The site on the Oscillospiraceae septation regulator SpoVG posed a problem of mixed chemistry: its nonpolar side chains lay among charged ones and exposed backbone groups, and a binder had to cover the former without stranding the latter. The binder was a helical, 91-residue minibinder. All structures and outcomes described here were computational predictions, and none was tested experimentally.

Target sequence: MNITSIKIKKFATEGKMRAIASITIDDCFAIHDVKVIENNGKVFVAMPNKRLKDGTFKDVAHPINIETRKLIEDAVIEAYNNAEAEE

Starting design: DDEDDDDDEDVELFISIIKSRARTLIDDPKATREDLEYFIREVRENARDFIEDNGLGEKKTRRLERFIDRLFGRVIRRVLKRLEEEEEEEQ

Backbone model:
């Protein structure tokens, strides 16, 4: 499985949500709304999720093995670190 | 203080990210003891950083720490049980 494209929108404003990513897998499947969140200088990747009525969040899509999760998270973080902030 | 609505949403999102990572670890038939140890270490570091960055009050800190302890117990039992079953089947 290969990440064949990443599009990052990096936010210029202050806040914990730093970016939103869209990734393309094997040139045939796109995942939107992968989030980049920062706490205390550390960057976290949240898979696409939705907020439930009780205030909790649930993934809409997520990797089902560690290798795939690492591949996606590392690619998104690398793209985030290289991206320039947009308005 | 736990009256800050922004802290509540941030805590729930952080919990969701940790649950998501735990689900991946539990579901992976190739997960190793090293993967489990790495998960535990990373979650502890991330929780410490989250508590500091958000200035979490004592009550919310205890709730998060209790959640993490329960999650670790569950993940450890699930992963180690699978590893033991695989070792027995190979014998």
């Amino acid at each position: 499985m290969n990440i064949t494209s990443i599009k990052i929108k990096k936010f210029a404003t202050e806040g914990k949500m730093r970016a939103i990513a869209s990734i393309t897998i094997d040139d045939c499947f796109a995942i939107h709304d992968v989030k980049v969140i920062e706490n205390n200088g550390k960057v976290f990747v949240a898979m696409p999720n939705k907020r439930l009525k009780d205030g909790t969040f649930k993934d809409v899509a997520h990797p089902i093995n560690i290798e795939t999760r690492k591949l996606i998270e590392d690619a998104v973080i690398e793209a985030y670190n290289n991206a320039e902030a947009e308005e | 203080d736990d009256e800050d609505d922004d802290d509540d949403e941030d805590v729930e999102l952080f919990i969701s990210i940790i649950k998501s990572r735990a689900r991946t670890l539990i579901d992976d038939p190739k997960a190793t003891r090293e993967d489990l140890e790495y998960f535990i270490r990373e979650v502890r570091e991330n929780a410490r950083d989250f508590i500091e960055d958000n200035g979490l009050g004592e009550k919310k800190t205890r709730r998060l720490e209790r959640f993490i302890d329960r999650l670790f117990g569950r993940v450890i039992r699930r992963v180690l049980k699978r590893l033991e079953e695989e070792e027995e089947e190979e014998q």

With p.Asn46Leu + p.Asp49Glu introduced, the predicted affinity of the binder for the target held steady. On helix 2, Leu46 kept the asparagine's contact with target Phe44 and added one with target Lys42. Glu49 exchanged the aspartate's salt bridge to that lysine for a hydrogen bond to target Asn40. Gains and losses may have cancelled, and the starting design remained the best design so far.

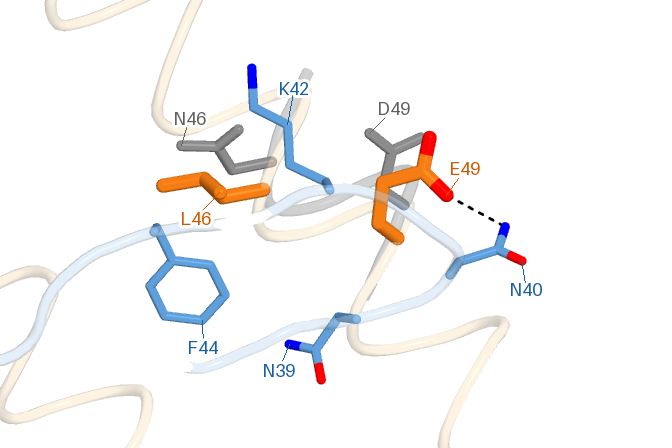
Mutations p.Asn46Leu + p.Asp49Glu (old side chains gray, new orange) are shown with target Asn39, Asn40, Lys42 and Phe44 (blue). Throughout, dashed lines are the polar contacts of just the one model drawn; only those that persist from model to model count as bonds in the text.

When the binder took on p.Ser16Leu + p.Ser20Thr + p.Thr24Gln + p.Asp53Thr, its modelled engagement with the target was severely impaired. On helix 1, Ser16 had hydrogen-bonded to the backbone of target Phe57, Ser20 to target Asp59 and Arg69, and Thr24 to target Arg69 and the Pro63 backbone. Asp53, on helix 2, had bonded to the backbone of target Asn40. Larger helix 1 side chains may have disrupted this network, but the mutant could not be placed reliably and was discarded.

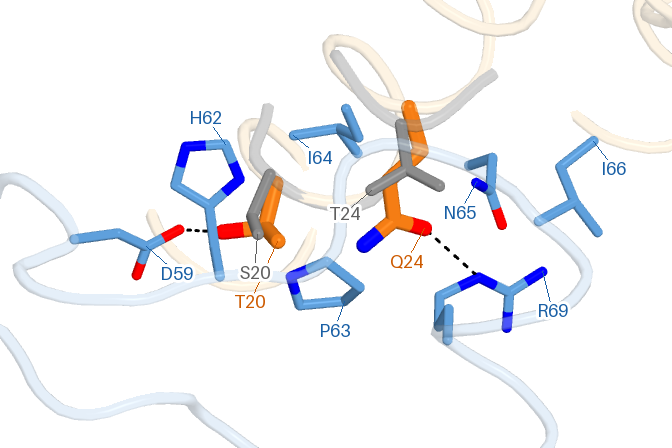
Mutations p.Ser20Thr + p.Thr24Gln are shown with target Asp59, Pro63, Ile66 and Arg69.

With p.Arg23Gln + p.Glu84Ala, the computed affinity rose. Gln23 on helix 1 lay against target His62, as the arginine had, while binder Asp27 gained a hydrogen bond to that histidine and contact with target Ile64. Position 84, on helix 3, made no lasting target contact. Removing the arginine may have freed Asp27, one turn away, although the mutations were not tested separately. Both were carried forward.

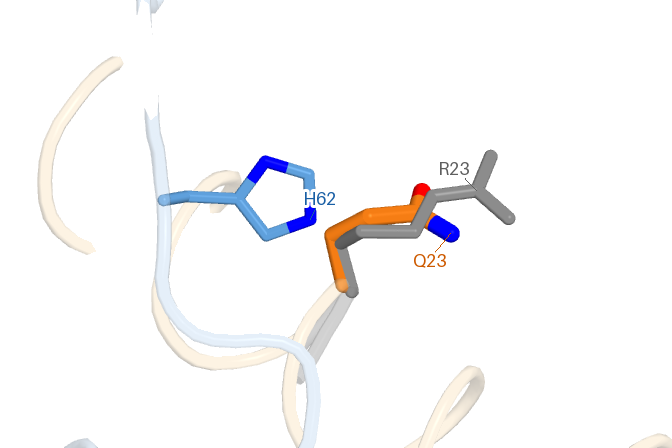
Mutation p.Arg23Gln is shown with target His62.

Binding of the target after p.Arg21Leu + p.Phe50His was predicted to deteriorate sharply. Arg21 on helix 1 had rested against target Arg69 despite their like charges, and Phe50 on helix 2 against target Asn39. No dependable complex emerged to show why removing an apparent repulsion, together with making the ring more polar, cost so much. Neither mutation was kept.

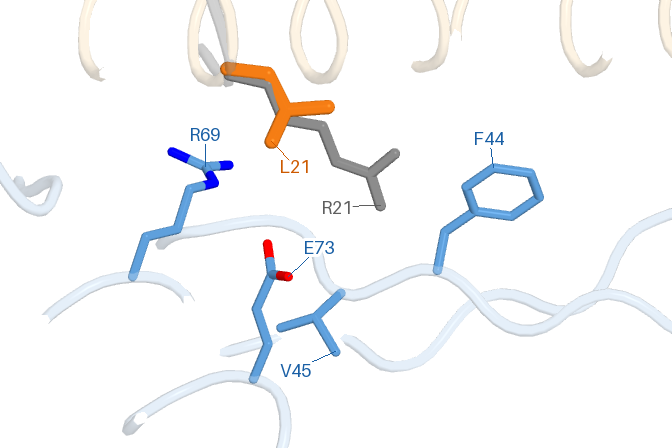
Mutation p.Arg21Leu is shown with target Phe44, Arg69 and Glu73.

With p.Ser20Glu + p.Asp27Asn + p.Asp28Asn + p.Asp53Glu introduced, the predicted affinity fell steeply. Each replaced residue had hydrogen-bonded to the target: binder Ser20 to Asp59 and Arg69, binder Asp27 to His62, and binder Asp28 and Asp53 to the backbones of Ile66 and Asn40, respectively. A long, acidic side chain near target Asp59 was a plausible liability, but the binding mode was uncertain. The mutant was dropped.

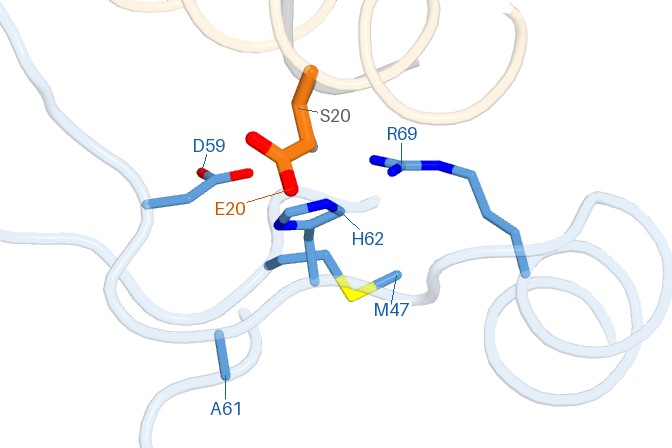
Mutation p.Ser20Glu, laid onto the earlier design's pose, is shown with target Met47, Asp59 and Arg69.

When the binder took on p.Ile17Phe + p.Gln23Met, its expected engagement was impaired. Phe17 on helix 1 reached target Phe44 as well as Ala46, the isoleucine's partner, but Met23 only grazed target His62. Contacts with target Ile37, Asn39 and Arg69 were lost elsewhere, suggesting that the bulky ring may have shifted the binder. The best design so far was unchanged.

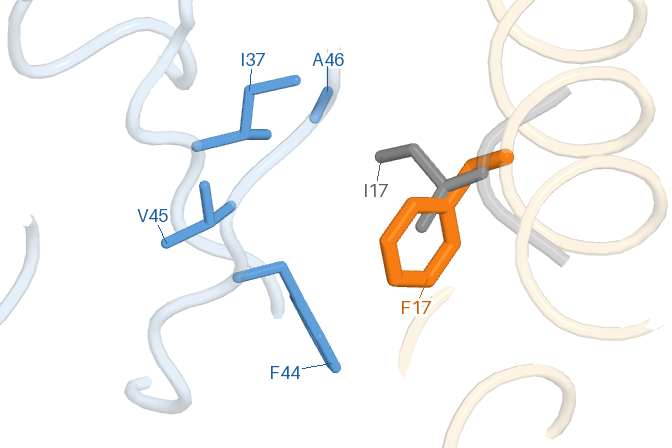
Mutation p.Ile17Phe is shown with target Ile37, Phe44 and Ala46.

With p.Ser16Gln + p.Asn46Asp, the modelled affinity rose. The longer Gln16 preserved the serine's contact with target Phe57, extended to Lys58 and hydrogen-bonded to Asp59. Binder Asp46 stayed against target Phe44, and its new charge formed a salt bridge with target Lys42. Either polar pairing could have contributed, and both mutations were retained.

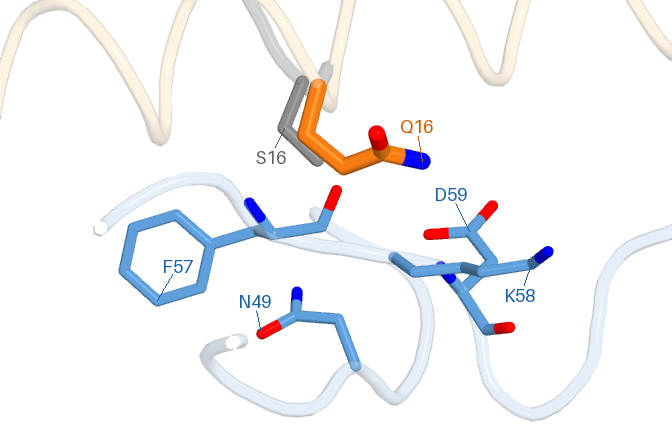
Mutation p.Ser16Gln is shown with target Asn49, Phe57, Lys58 and Asp59.

Predicted binding after p.Asp6Gln + p.Asp27His deteriorated markedly. Binder position 6 had no persistent target contact in either form. His27 lost the aspartate's hydrogen bond to target His62 and scarcely reached Ile64, while binder Gln23 also left that histidine. A carboxylate probably suited target His62 better than another imidazole did. The mutant was set aside.

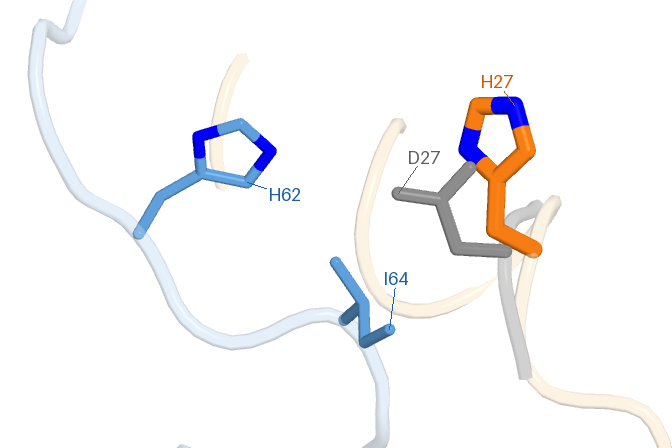
Mutation p.Asp27His is shown with target His62 and Ile64.

With p.Gln16Phe + p.Asp28Phe introduced, the computed affinity fell greatly. Phenylalanine side chains could not supply hydrogen bonds like those from binder Gln16 to target Asp59, or from Asp28, in the loop after helix 1, to the backbone of target Ile66. Lost polarity or added bulk may have been responsible, as far as could be judged without a credible bound structure. Neither mutation was adopted.

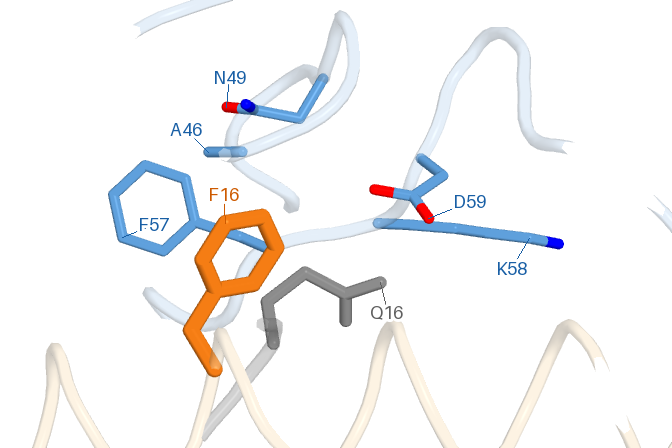
Mutation p.Gln16Phe is shown with target Asn49, Phe57, Lys58 and Asp59.

When the binder took on p.Glu12Thr + p.Phe14Tyr + p.Ser20Asn + p.Asn54Phe, its predicted engagement was strongly impaired. Binder Glu12 had lain against target Thr56 and Phe57, binder Phe14 had brushed target Phe44, and binder Asn54 had hydrogen-bonded to target Asn39. Enlarging binder Ser20 may again have disturbed its bonds to target Asp59 and Arg69, but the complex was too uncertain to assign a cause. The mutant was discarded.

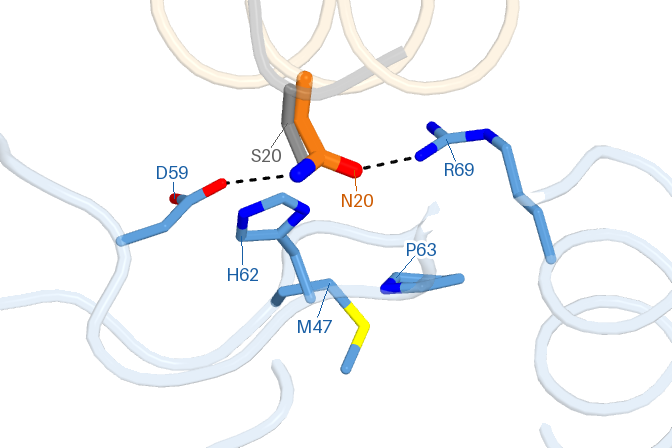
Mutation p.Ser20Asn is shown with target Met47, Asp59 and Arg69.

With p.Leu13Arg + p.Phe14Trp + p.Gln23Tyr, the expected affinity fell substantially. Leu13 on helix 1 had packed against target Ile37 and Phe57; arginine lost the former contact and brought a probably unfavorable positive charge near target Lys35. The new tryptophan and tyrosine made only marginal contact with target Phe44 and His62, respectively, and binder Asp27 lost its bond to that histidine. None of these mutations was kept.

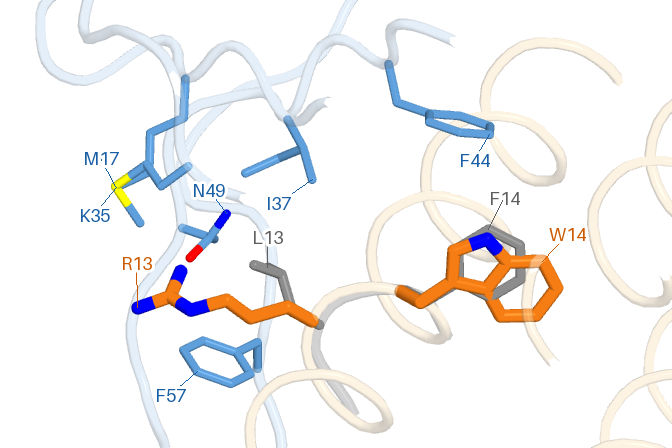
Mutations p.Leu13Arg + p.Phe14Trp are shown with target Lys35, Ile37, Phe44 and Phe57.

Modelled binding after p.Phe14Met + p.Lys19Ser + p.Gly55Arg + p.Leu83Ile improved. Met14 gave up the ring's faint contact with target Phe44, Ser19 just reached target Phe57, and binder Arg55 and Ile83 made no stable target contact. The salt bridge to target Arg51 passed from binder Glu9 to Glu12, and binder Asp10 and Leu13 settled against target Lys16. The mutated residues' own contacts did not explain the gain, which may have been indirect. This mutant became the best design so far.

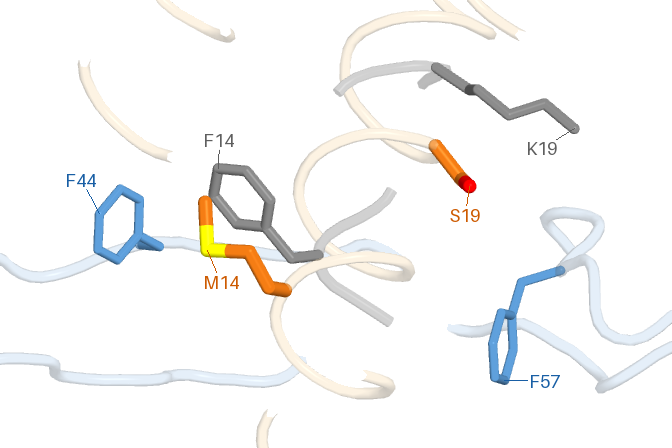
Mutations p.Phe14Met + p.Lys19Ser are shown with target Phe44 and Phe57.

With p.Asp27Glu + p.Glu42Gly introduced, the predicted affinity fell. Glu27 retained the hydrogen bond to target His62 and contact with Ile64, and binder position 42 engaged the target in neither form. Target Asp59 gained a bond from binder Ser20 but lost one from Gln23. These contacts gave no clear explanation, although glycine may have destabilized helix 2. The mutant was dropped.

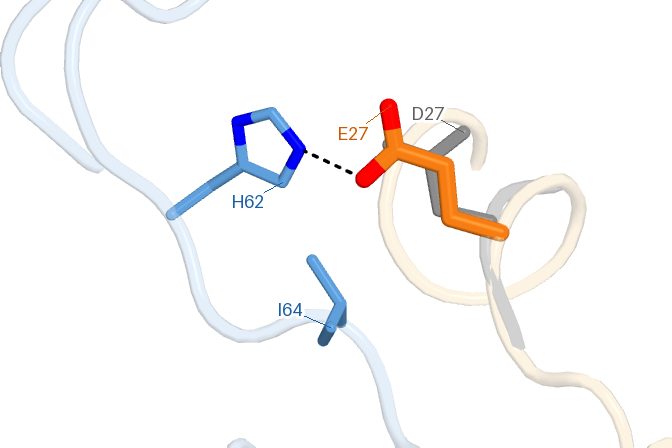
Mutation p.Asp27Glu is shown with target His62 and Ile64.

When the binder took on p.Ile17Ala + p.Lys59Arg + p.Glu86Asn, its computed engagement was enhanced. Ala17 lost the isoleucine's contact with target Ile37 but still met Phe44, and the helix 3 mutations made no lasting target contact. Binder Met14 now reached target Phe44, binder Gln16 hydrogen-bonded to target Lys35, and binder Glu42 formed a salt bridge with target Lys42. The smaller side chain may have let the helices seat more closely, although its effect was not isolated. All three mutations were carried forward.

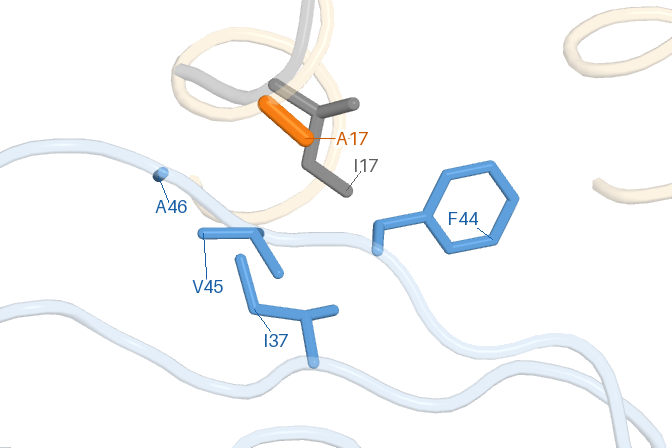
Mutation p.Ile17Ala is shown with target Ile37, Phe44 and Ala46.

With p.Glu12Ala + p.Ser20Asp + p.Arg21Ile + p.Asp46Gln, the modelled affinity fell sharply. Ala12 and Gln46 forfeited salt bridges to target Arg51 and Lys42, respectively. Binder Asp20 gained one with target Arg69 but sat near the like-charged Asp59. These electrostatic costs apparently outweighed the firmer contact of binder Ile21 with target Arg69 and new hydrogen bonding from binder Gln46 to target Asn39. The mutant was not retained.

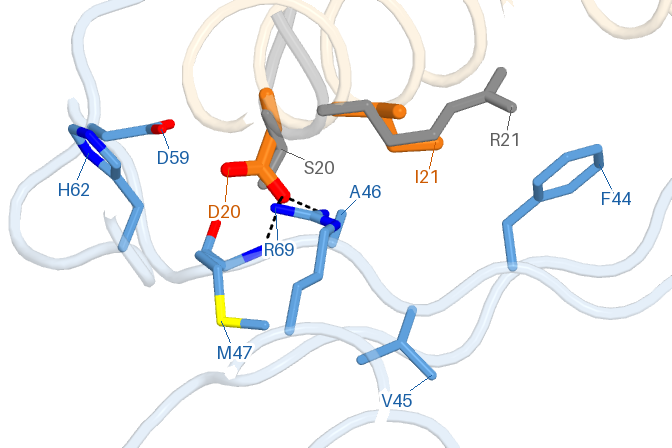
Mutations p.Ser20Asp + p.Arg21Ile are shown with target Ala46, Met47, Asp59 and Arg69.

Predicted binding after p.Asp6Gln + p.Ile15Met remained comparable. Position 6 again lacked a steady partner, and Met15 on helix 1 rested on target Phe57 as isoleucine had, suggesting that either nonpolar side chain sufficed. Binder Phe67 also reached that ring, without evident benefit. The best design so far stood.

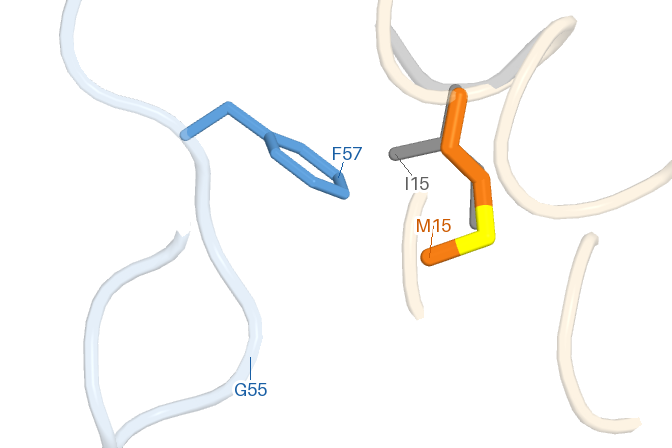
Mutation p.Ile15Met is shown with target Gly55 and Phe57.

With p.Ile15Met + p.Val75Ala introduced, the computed affinity held steady. Met15 again preserved contact with target Phe57, while position 75 on helix 3 stayed out of the interface. Binder Phe67 gained contact with target Thr56 and Phe57, perhaps offset by binder Leu25 leaving target Ile66. Neither mutation was adopted.

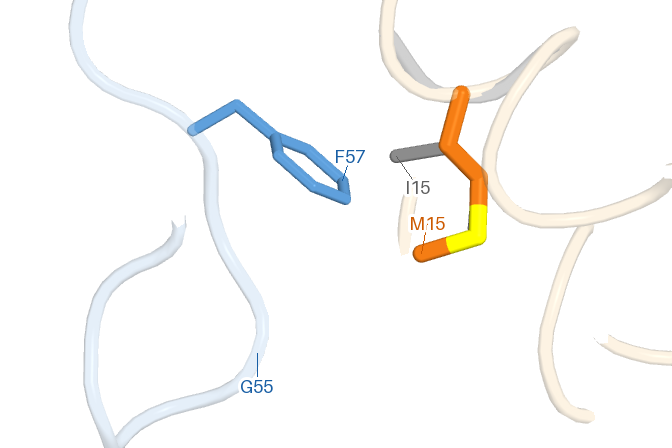
Mutation p.Ile15Met is shown beside target Gly55 and Phe57.

The best design overall carried p.Phe14Met + p.Ser16Gln + p.Ile17Ala + p.Lys19Ser + p.Arg23Gln + p.Asn46Asp + p.Gly55Arg + p.Lys59Arg + p.Leu83Ile + p.Glu84Ala + p.Glu86Asn. It was predicted to bind far better than the starting design, and its interface was modelled with confidence.

Final design: DDEDDDDDEDVELMIQAISSRAQTLIDDPKATREDLEYFIREVREDARDFIEDNRLGERKTRRLERFIDRLFGRVIRRVLKRIAENEEEEQ

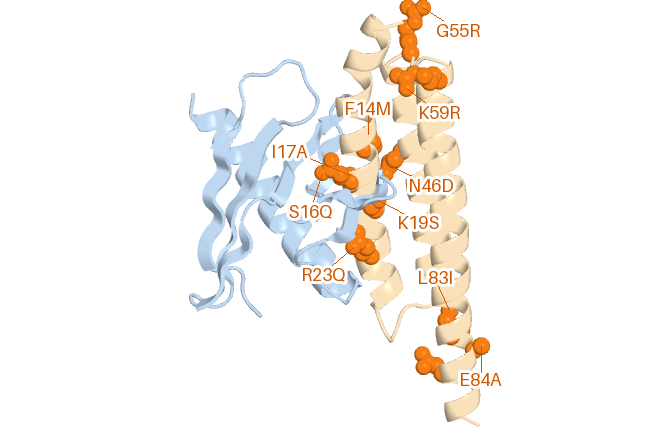
The whole final complex is shown with the target pale blue, the binder pale orange and side chains that differ from the start as orange spheres.

The predictions favored an interface carried by helix 1, with small or polar residues at its center. Binder Ser20 hydrogen-bonded to target Asp59, Arg69 and the Met47 backbone, and binder Thr24 to target Arg69 and the Pro63 backbone. Glutamine suited binder position 16, reaching target Lys35 and Asn49, and binder position 23, reaching the target backbone at Phe57 and Asp59. Aspartates at binder positions 27 and 28 engaged target His62 and the Ile66 backbone. Modest nonpolar side chains supplied the packing: binder Leu13 against target Met17 and Ile37, binder Met14 and Ala17 against target Phe44, and isoleucine or methionine at binder position 15 against target Phe57. At the edges, acidic residues were favored opposite basic ones, with binder Glu12 facing target Arg51, and Glu42 and Asp46 of helix 2 facing target Lys42.

The predictions disfavored every mutant that enlarged binder Ser20, introduced an aromatic ring at binder position 16, 17, 23, 27 or 28, or placed arginine at binder position 13. Because mutations were always made in groups, these preferences were inferred from combinations and were not established for single residues.